# Swap by swap on a minibinder for a Nostocaceae TPR protein

The starting design was a helical minibinder of 81 residues, modelled lying across the helices of a tetratricopeptide TPR_1 repeat-containing protein from Nostocaceae.

Target sequence: MFFNNSLESQLQRWNEIIHSQPNNPNAYIQRGMFYFKLGKTEESIQDFDTAEKLDSKITLYLWQRGLSYYYVERFADGAKQFEINLTVNAQDVEETVWRYLCIARYLGLSEARNSLLTVKNDPKKIMQSVYDFFAGNCTPDDVLNVGKLQGIKGNFYSHLYLG

Starting binder: MMREYEESKEELLEALRKAFPDLPEEEIELLVDVLLNMYFVHRHHGGLNEEEFISYISPTFPNFSKDELRRIYRIFKEVLS

Backbone model:
């Protein structure tokens, strides 16, 4: 209740900003992020779409819409969005993994594994372990052990991706 | 970008809380999210200079003075450069 009231207050603030600045693409990205946090994921996609129409450069960086696509089960759209993001960030493990997850939900695990994009190095050991797990190169325990060695933040990321 | 976003968010939150200790936490979080989205959209297109930054941010945060906006710009550049 209290947490939702804060998010709804911020959403109302962005409604007001958009009313006064209807052509500001950043305002739609922001409202879209708050819609997503509130579980209003279709509304978030509408705002991300509007931001893209106002500034087409945004599409290359719109990972937030990729997540929204996944949660409304538009898996082909999600995979495409993360593929677009990867054109400017090709070694990003998170976007590679989310693309994989979208393909797995759309076409199954065999197709997802066959199409898994190559990521050579991630500067954080935990991200490499997550990539290796989805590529079939290590066990869930290997990912958790790397997370523990990388401290609390790494441990959080390993549990997030393993479930 | 999601990991980079979250890591940059924590650094920017820390710096802005320190620079503006009387600003409500909700306002600091809103400012940080706006700055990060602006950063990611513009970083591969030459970024924003100070004048462009102020023009972009000022309408969304009308209660910041120009001096405060310049201070925010310097923090933004230091954290995300």
């Amino acid at each position: 209740m209290f947490f939702n009231n804060s998010l709804e207050s911020q959403l109302q603030r962005w409604n007001e900003i958009i009313h006064s600045q209807p052509n500001n693409p950043n305002a739609y990205i922001q409202r879209g992020m708050f819609y997503f946090k509130l579980g209003k994921t279709e509304e978030s996609i509408q705002d991300f779409d509007t931001a893209e129409k106002l500034d087409s450069k945004i599409t290359l960086y719109l990972w937030q819409r990729g997540l929204s696509y996944y949660y409304v089960e538009r898996f082909a759209d999600g995979a495409k969005q993360f593929e677009i993001n990867l054109t400017v960030n090709a070694q990003d493990v998170e976007e590679t993994v989310w693309r994989y997850l979208c393909i797995a939900r759309y076409l199954g695990l065999s197709e997802a594994r066959n199409s898994l994009l190559t990521v050579k190095n991630d500067p954080k050991k935990i991200m490499q372990s997550v990539y290796d797990f989805f590529a079939g190169n290590c066990t869930p325990d290997d990912v958790l052990n790397v997370g523990k060695l990388q401290g609390i933040k790494g441990n959080f990321y390993s549990h997030l991706y393993l479930g | 970008m999601m990991r980079e976003y979250e890591e940059s968010k924590e650094e920017l939150l820390e710096a802005l809380r320190k620079a503006f200790p009387d600003l409500p936490e909700e306002e600091i979080e809103l400012l940080v999210d706006v700055l990060l989205n602006m950063y990611f959209v513009h970083r591969h297109h030459g970024g924003l200079n100070e004048e462009e930054f102020i023009s972009y941010i000022s309408p969304t945060f009308p209660n910041f003075s120009k001096d405060e906006l310049r201070r925010i710009y310097r923090i933004f550049k230091e954290v995300l450069s």

The binder's N-terminus and helix 1 sat against the target's Trp63, Glu94, Trp98 and Lys124. Helix 2 ran from the target's Gln10, Arg13 and Trp14 toward Ile29 and Ile58, while helix 3 met Tyr61 and helix 4 returned to Trp14. Every structure and change in binding here was predicted by computation, and none was confirmed by measurement. A script chose the swaps, all in the binder, and made each candidate from the best design so far, the current lead.

## p.Glu6Tyr and p.Arg43Pro

Neither Glu6 in helix 1 nor Arg43 in helix 3 had a lasting target contact. With these swaps, the predicted interaction was reinforced, and both were carried forward. Tyr6 leaned on the target's Trp63, and Pro43 on its Lys57 and Tyr61. Rings probably suited these aromatic surfaces, though neither swap was tested alone.

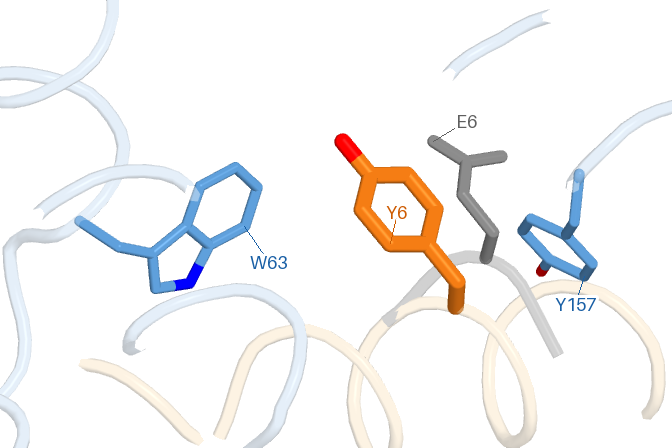
p.Glu6Tyr with target Trp63 and Tyr157; in close-ups the old side chain is gray, the new one orange and target residues blue. In every panel, a dashed line is a polar contact in that particular model; the text counts only contacts that most of the models share.

## p.Glu27Gln, p.Val34Asn, p.Pro43Val and p.Pro59Glu

In helix 2, Glu27 paired with the target's Arg13 and Val34 met its Asn26 and Gln30. Pro43 touched target Lys57 and Tyr61, and Pro59 in helix 4 touched Gln21. Carrying these swaps, the binder was predicted to be far weaker than the current lead. It moved, Gln27 and Val43 lost contact, and Asn34 only grazed the target. Those losses apparently outweighed Glu59's hydrogen bond to target Gln21.

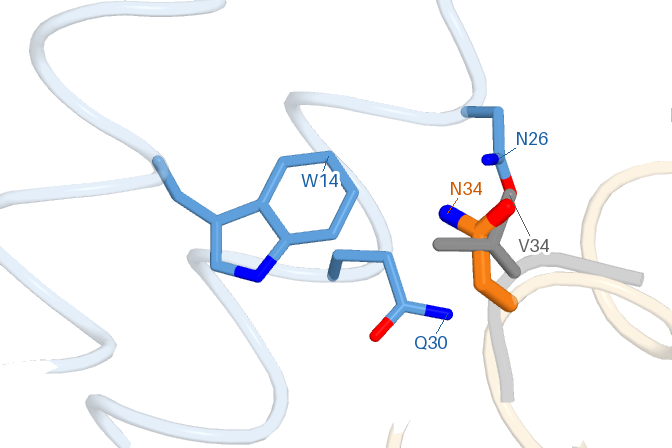
p.Val34Asn with target Trp14, Asn26 and Gln30.

## p.Glu7Trp

Glu7 in helix 1 formed a salt bridge with the target's Lys124. The variant was dropped, with worse predicted binding. Trp7 lay against target Lys153 in an altered pose, and the binder's N-terminus lost backbone hydrogen bonds to target Asp92 and Glu95. The bulky indole may have displaced helix 1.

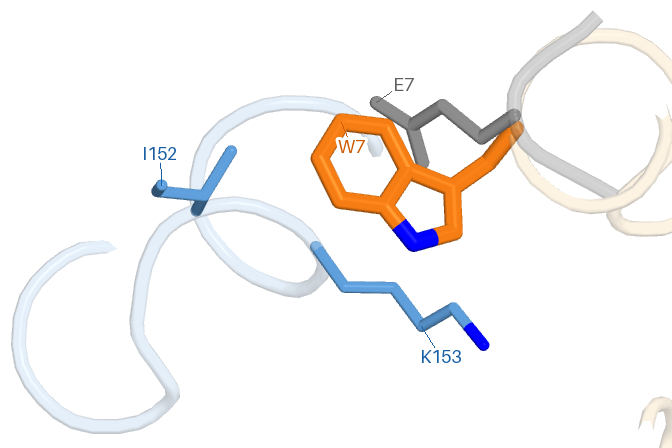
p.Glu7Trp with target Ile152 and Lys153, the old binder laid onto the new pose.

## p.Glu7Asp and p.Thr60Asp

Glu7 paired with the target's Lys124, while Thr60 in helix 4 touched its Ile17 and made a backbone hydrogen bond with Arg13. With these swaps, the predicted interaction was severely undermined. No reliable placement emerged, leaving no contacts to interpret. A carboxylate beside nonpolar target Ile17 was one plausible liability.

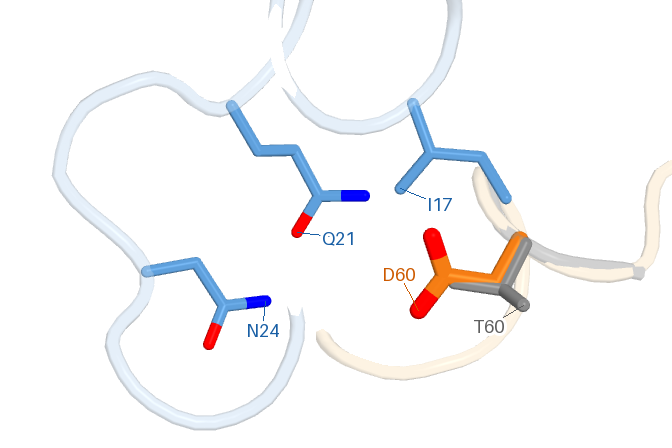
p.Thr60Asp with target Ile17, Gln21 and Asn24, the variant laid onto the earlier design's pose.

## p.Met2His, p.Tyr56His and p.Pro59Leu

Met2 nestled among the target's Trp63, Glu94, Glu95 and Trp98. In helix 4, Tyr56 hydrogen-bonded to target Asn24 and Pro59 touched Gln21. This candidate was expected to bind far more weakly than the current lead. Its position was too uncertain to read, but polar histidine may have replaced flexible methionine poorly between the tryptophans.

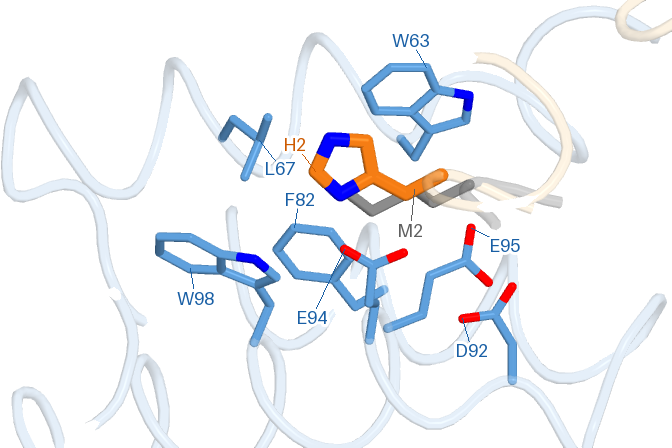
p.Met2His with target residues including Trp63, Glu94, Glu95 and Trp98.

## p.Val41Phe

Val41, in helix 2, touched the target's Ile29 and Ile58. The variant was a keeper, with better predicted binding, and became the current lead. Phe41 retained target Ile29 and reached Met33, Tyr61, Leu62, Trp63 and Gln64. The phenyl ring seemed to fill a largely hydrophobic pocket that valine was too short to occupy.

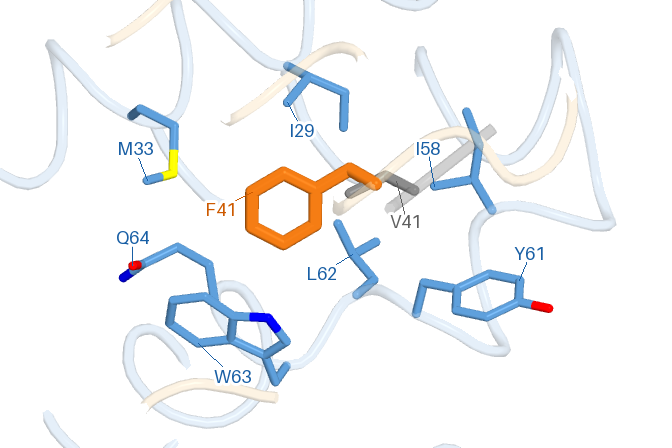
p.Val41Phe with target residues including Ile29, Met33, Ile58, Tyr61 and Trp63.

## p.Glu26Tyr and p.Phe41Tyr

Glu26 in helix 2 brushed the target's Ser6 and Gln10, and Phe41 occupied the pocket. These swaps greatly undermined the predicted interaction. Tyr26 stayed peripheral. Tyr41 hydrogen-bonded to the backbone of target Tyr61 but lost Met33, Trp63 and Gln64. Its hydroxyl probably unseated the ring, although Tyr26 could not be excluded as a cause.

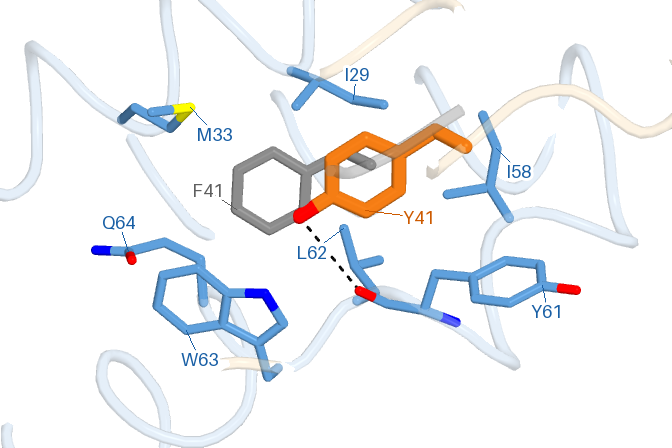
p.Phe41Tyr with target residues including Ile29, Met33, Tyr61 and Trp63.

## p.Arg3Met and p.Glu7Asp

Arg3 in helix 1 formed salt bridges with the target's Glu94 and Asp122 and lay along Lys124 and Met127; Glu7 paired with target Lys124. The modelled binder was about as strong as the current lead, which stayed. Met3 rested on target Lys124, Met127 and Tyr157, and Asp7 paired with Lys153. Nonpolar contact may have offset arginine's lost charge. Tolerance of Asp7 here also pointed toward Asp60 as the earlier problem.

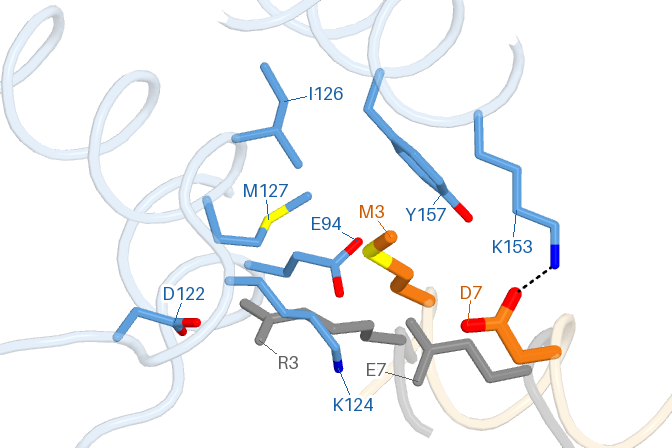
p.Arg3Met and p.Glu7Asp with target residues including Glu94, Asp122, Lys124, Lys153 and Tyr157.

## p.Met1Gln, p.Leu30Phe, p.Thr60Met and p.Asn63Glu

Met1 made backbone hydrogen bonds with the target's Asp92 and Glu95. Leu30 in helix 2 touched target Arg13 and Phe34, Thr60 met Arg13 and Trp14, and the binder's loop residue Asn63 had no regular partner. This variant was kept as the current lead, with better predicted binding. Gln1 touched target Trp63, Phe30 covered Gln10, Arg13 and Trp14, Met60 spanned Trp14 and Ile17, and Glu63 paired with Arg13. Hydrophobic cover and charge pairing plausibly helped, but the credit could not be divided.

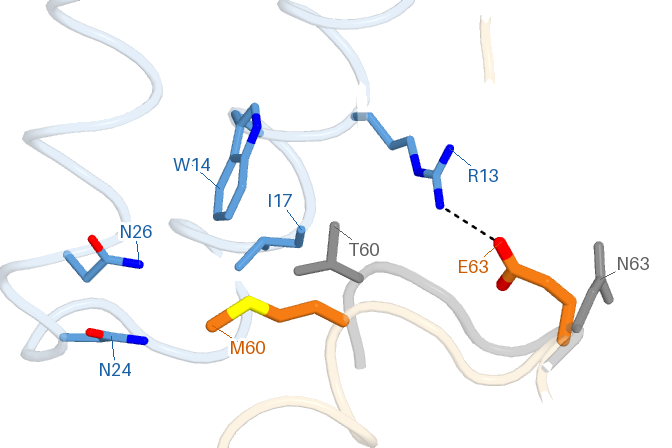
p.Thr60Met and p.Asn63Glu with target residues including Arg13, Trp14 and Ile17.

## p.Arg3Phe, p.Glu27Arg, p.Phe30Tyr and p.Phe41His

Arg3 paired with the target's Glu94 and Asp122, and Glu27 with its Arg13. Phe30 covered target Trp14, and Phe41 filled the pocket. With these swaps, the computed interaction was badly undermined. The binder repositioned, Arg27 lost contact, and His41 kept only target Ile29 and Tyr61, though Phe3 and Tyr30 stayed engaged. Poorer pocket filling and a positive charge near target Arg13 were likely costs.

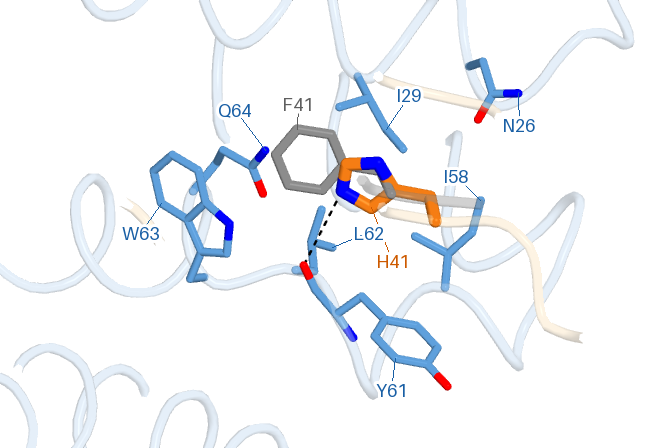
p.Phe41His with target residues including Ile29, Tyr61 and Trp63.

## p.Arg3Gln, p.Glu7Pro, p.Pro43Glu and p.Phe61Leu

Arg3 and Glu7 held salt bridges to the target's Glu94, Asp122 and Lys124. Pro43 touched target Tyr61, and the binder's loop residue Phe61 skimmed Arg13. Predicted strength hardly differed from the current lead, which was retained. In a rearranged complex, Gln3 and Pro7 disengaged, Leu61 stayed marginal, and Glu43 paired with target Lys124 while approaching like-charged Glu94. The contacts did not explain why so much change cost so little.

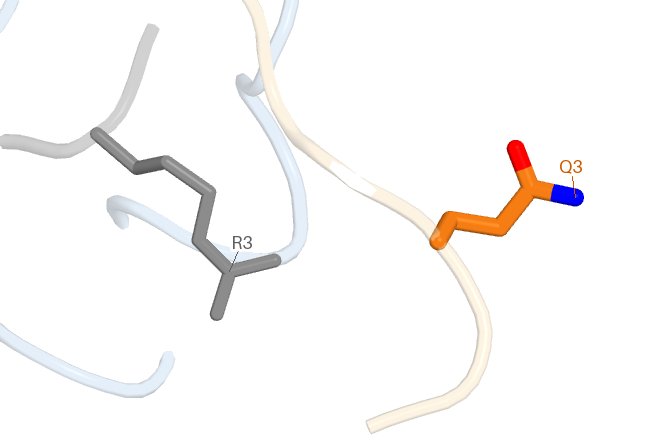
p.Arg3Gln, the old binder laid onto the new pose, with no target residue near enough to draw.

## p.Tyr6His, p.Glu27Ala, p.Phe30Val and p.Phe61Leu

Tyr6 brushed the target's Trp63 and Gln64, Glu27 paired with its Arg13, Phe30 covered Gln10, Arg13 and Trp14, and Phe61 skimmed Arg13. The prediction was no real gain or loss, so the current lead stood. His6, Val30 and Leu61 made only faint contact, while Ala27 met target Phe3. Apparently neither the ring at position 30 nor Glu27's salt bridge was indispensable.

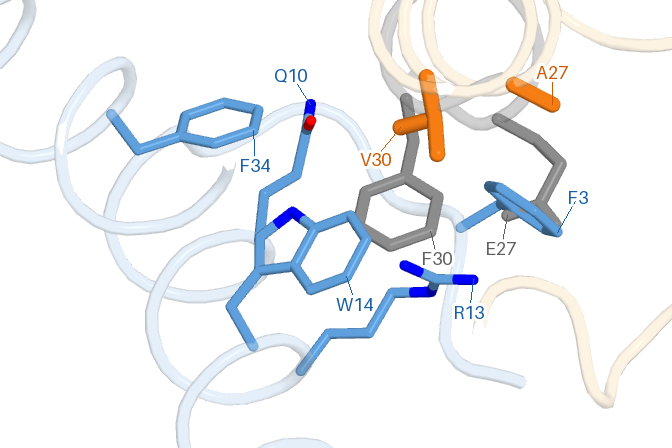
p.Phe30Val and p.Glu27Ala with target Phe3, Gln10, Arg13, Trp14 and Phe34.

## p.Arg3Met, p.Asn37Ser, p.Phe41Val and p.Glu63Gln

Arg3 paired with the target's Glu94 and Asp122, and Asn37 in helix 2 hydrogen-bonded to its Gln30. Phe41 filled the pocket, and Glu63 paired with target Arg13. These swaps undermined the predicted interaction. Met3 again reached target Tyr157 and Ser37 kept the Gln30 bond, but Val41 retreated to Ile29 and Ile58, and Gln63 lost the salt bridge. Reversing the isolated gain at position 41 probably contributed.

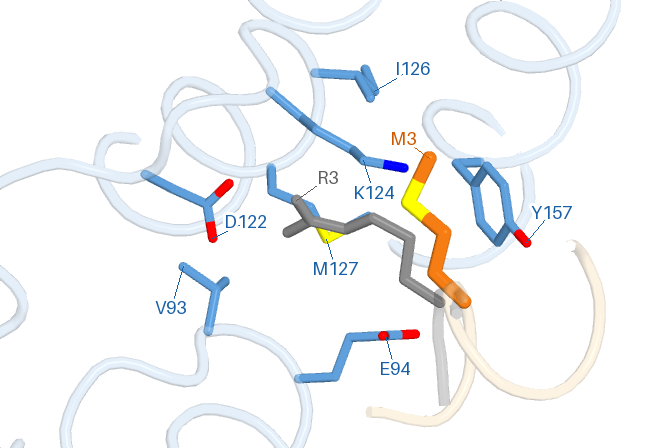
p.Arg3Met with target residues including Glu94, Asp122, Lys124, Met127 and Tyr157.

## p.Arg3His and p.Asp33Tyr

Arg3 formed salt bridges with the target's Glu94 and Asp122, and Asp33 in helix 2 with its Lys37. Carrying both swaps, the binder was predicted to be much weaker than the current lead. His3 hydrogen-bonded to target Glu94, Tyr33 rested on Phe34, and the salt bridges disappeared. Since Arg3 had been replaced at little cost before, the contacts did not account for so large a fall.

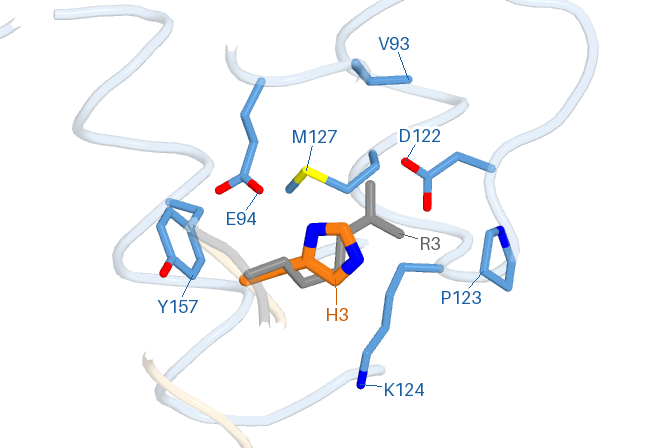
p.Arg3His with target residues including Glu94, Asp122, Lys124 and Met127.

## p.Phe41Asn

Phe41 lay among the target's Ile29, Met33, Tyr61, Leu62, Trp63 and Gln64. This variant was dropped, with far worse predicted binding. Asn41 hydrogen-bonded to target Gln64 and the Tyr61 backbone, but its only nonpolar partner was Ile29. This lone swap suggested that hydrogen bonds could not replace hydrophobic filling here.

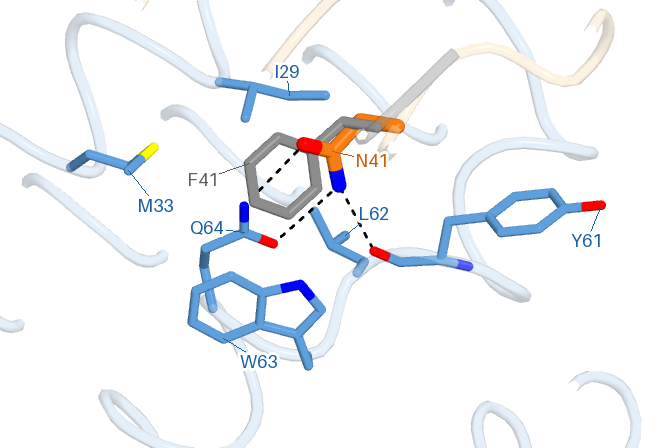
p.Phe41Asn with target residues including Ile29, Tyr61, Trp63 and Gln64.

## p.Met2His, p.Glu29Gln, p.Phe30Trp and p.Phe41Leu

Met2 sat against the target's Trp63 and Trp98, and Glu29 in helix 2 grazed its Gln10. Phe30 covered target Arg13 and Trp14, and Phe41 filled the pocket. With these swaps, the modelled interaction was undermined. The binder moved, His2 left both tryptophans for target Glu94, and Gln29 lost contact. Trp30 kept its partners, while Leu41 held only target Ile29, Met33 and Trp63. Thinner packing at positions 2 and 41 was the likely cost.

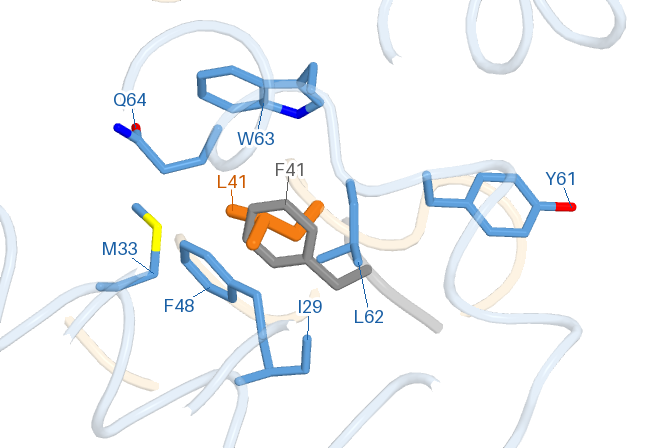
p.Phe41Leu with target residues including Ile29, Met33, Tyr61 and Trp63.

## p.Arg3His, p.Phe30Leu, p.Val34Thr and p.Pro43Phe

Arg3 paired with the target's Glu94 and Asp122, Phe30 and Val34 both touched its Trp14, and Pro43 met Tyr61. This candidate was expected to be far weaker than the current lead. His3 lost the salt bridges and target Met127, Thr34 left Trp14 to hydrogen-bond with Gln30, and Phe43 disengaged, though Leu30 kept Trp14. Several losses may have added up, with His3 a recurring suspect.

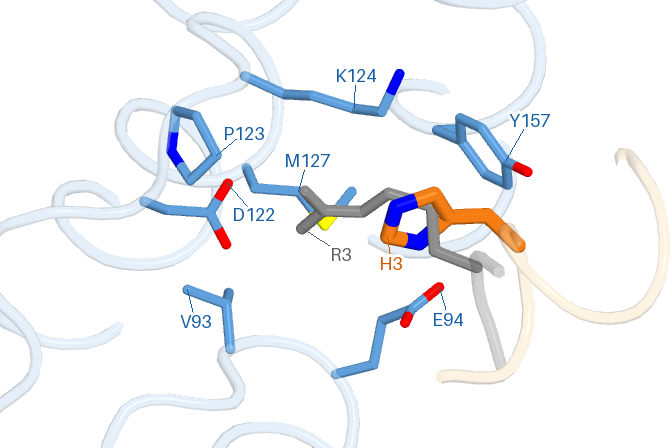
p.Arg3His with target residues including Glu94, Asp122, Lys124 and Met127.

## p.Glu4Ala, p.Val34Ala and p.Asn37Gly

Glu4 in helix 1 sat near the target's like-charged Asp92. Val34 touched target Trp14, and Asn37 hydrogen-bonded to Gln30. The variant was a keeper, predicted to bind better, and became the current lead. Ala4 removed the like-charge pairing, Ala34 retained target Trp14, and Gly37 only skimmed Asn26 and Gln30; the binder's Phe30 also reached target Ile17. Reduced repulsion and a closer fit of helix 2 were plausible reasons, though no swap was isolated.

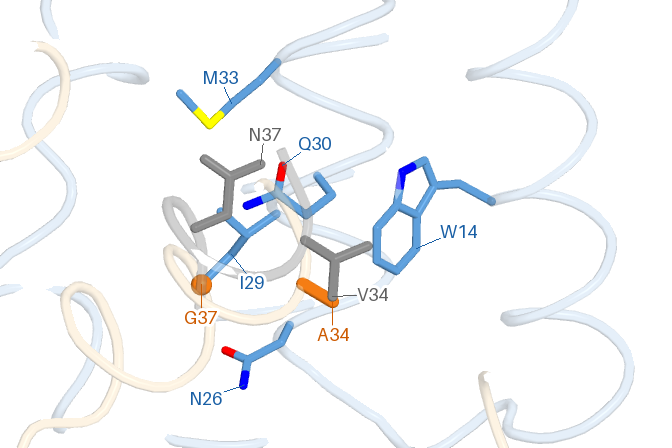
p.Asn37Gly and p.Val34Ala with target Trp14, Asn26, Ile29, Gln30 and Met33.

## The final design

That candidate was the overall best, with a confidently modelled interface and far better predicted binding than the start. It carried p.Met1Gln, p.Glu4Ala, p.Glu6Tyr, p.Leu30Phe, p.Val34Ala, p.Asn37Gly, p.Val41Phe, p.Arg43Pro, p.Thr60Met and p.Asn63Glu.

Final binder: QMRAYYESKEELLEALRKAFPDLPEEEIEFLVDALLGMYFFHPHHGGLNEEEFISYISPMFPEFSKDELRRIYRIFKEVLS

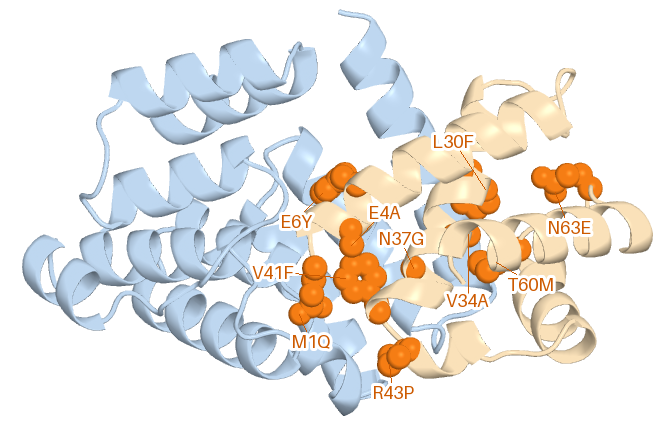
The whole final complex, target pale blue and binder pale orange, with side chains that differ from the start as orange spheres.

## What this target wants from a binder

The predictions most clearly favored phenylalanine at binder position 41, against the target's Ile29, Met33, Tyr61 and Trp63. Every smaller or more polar replacement fared worse, though only valine and asparagine were compared in isolation.

On evidence from combined swaps, they favored binder Met2 between target Trp63 and Trp98, with Tyr6 and Pro43 on the nearby aromatics. Target Trp14 and Ile17 suited nonpolar side chains at binder positions 30 and 60, with small residues at 34 and 37. The best design also placed an acid at 63 for target Arg13 and a neutral residue at 4 near target Asp92.

The salt bridges of binder Arg3, Glu7 and Glu27 looked replaceable. The predictions argued against tryptophan at binder position 7 and, less directly, histidine at 2 or 3, polar residues at 34 and aspartate at 60.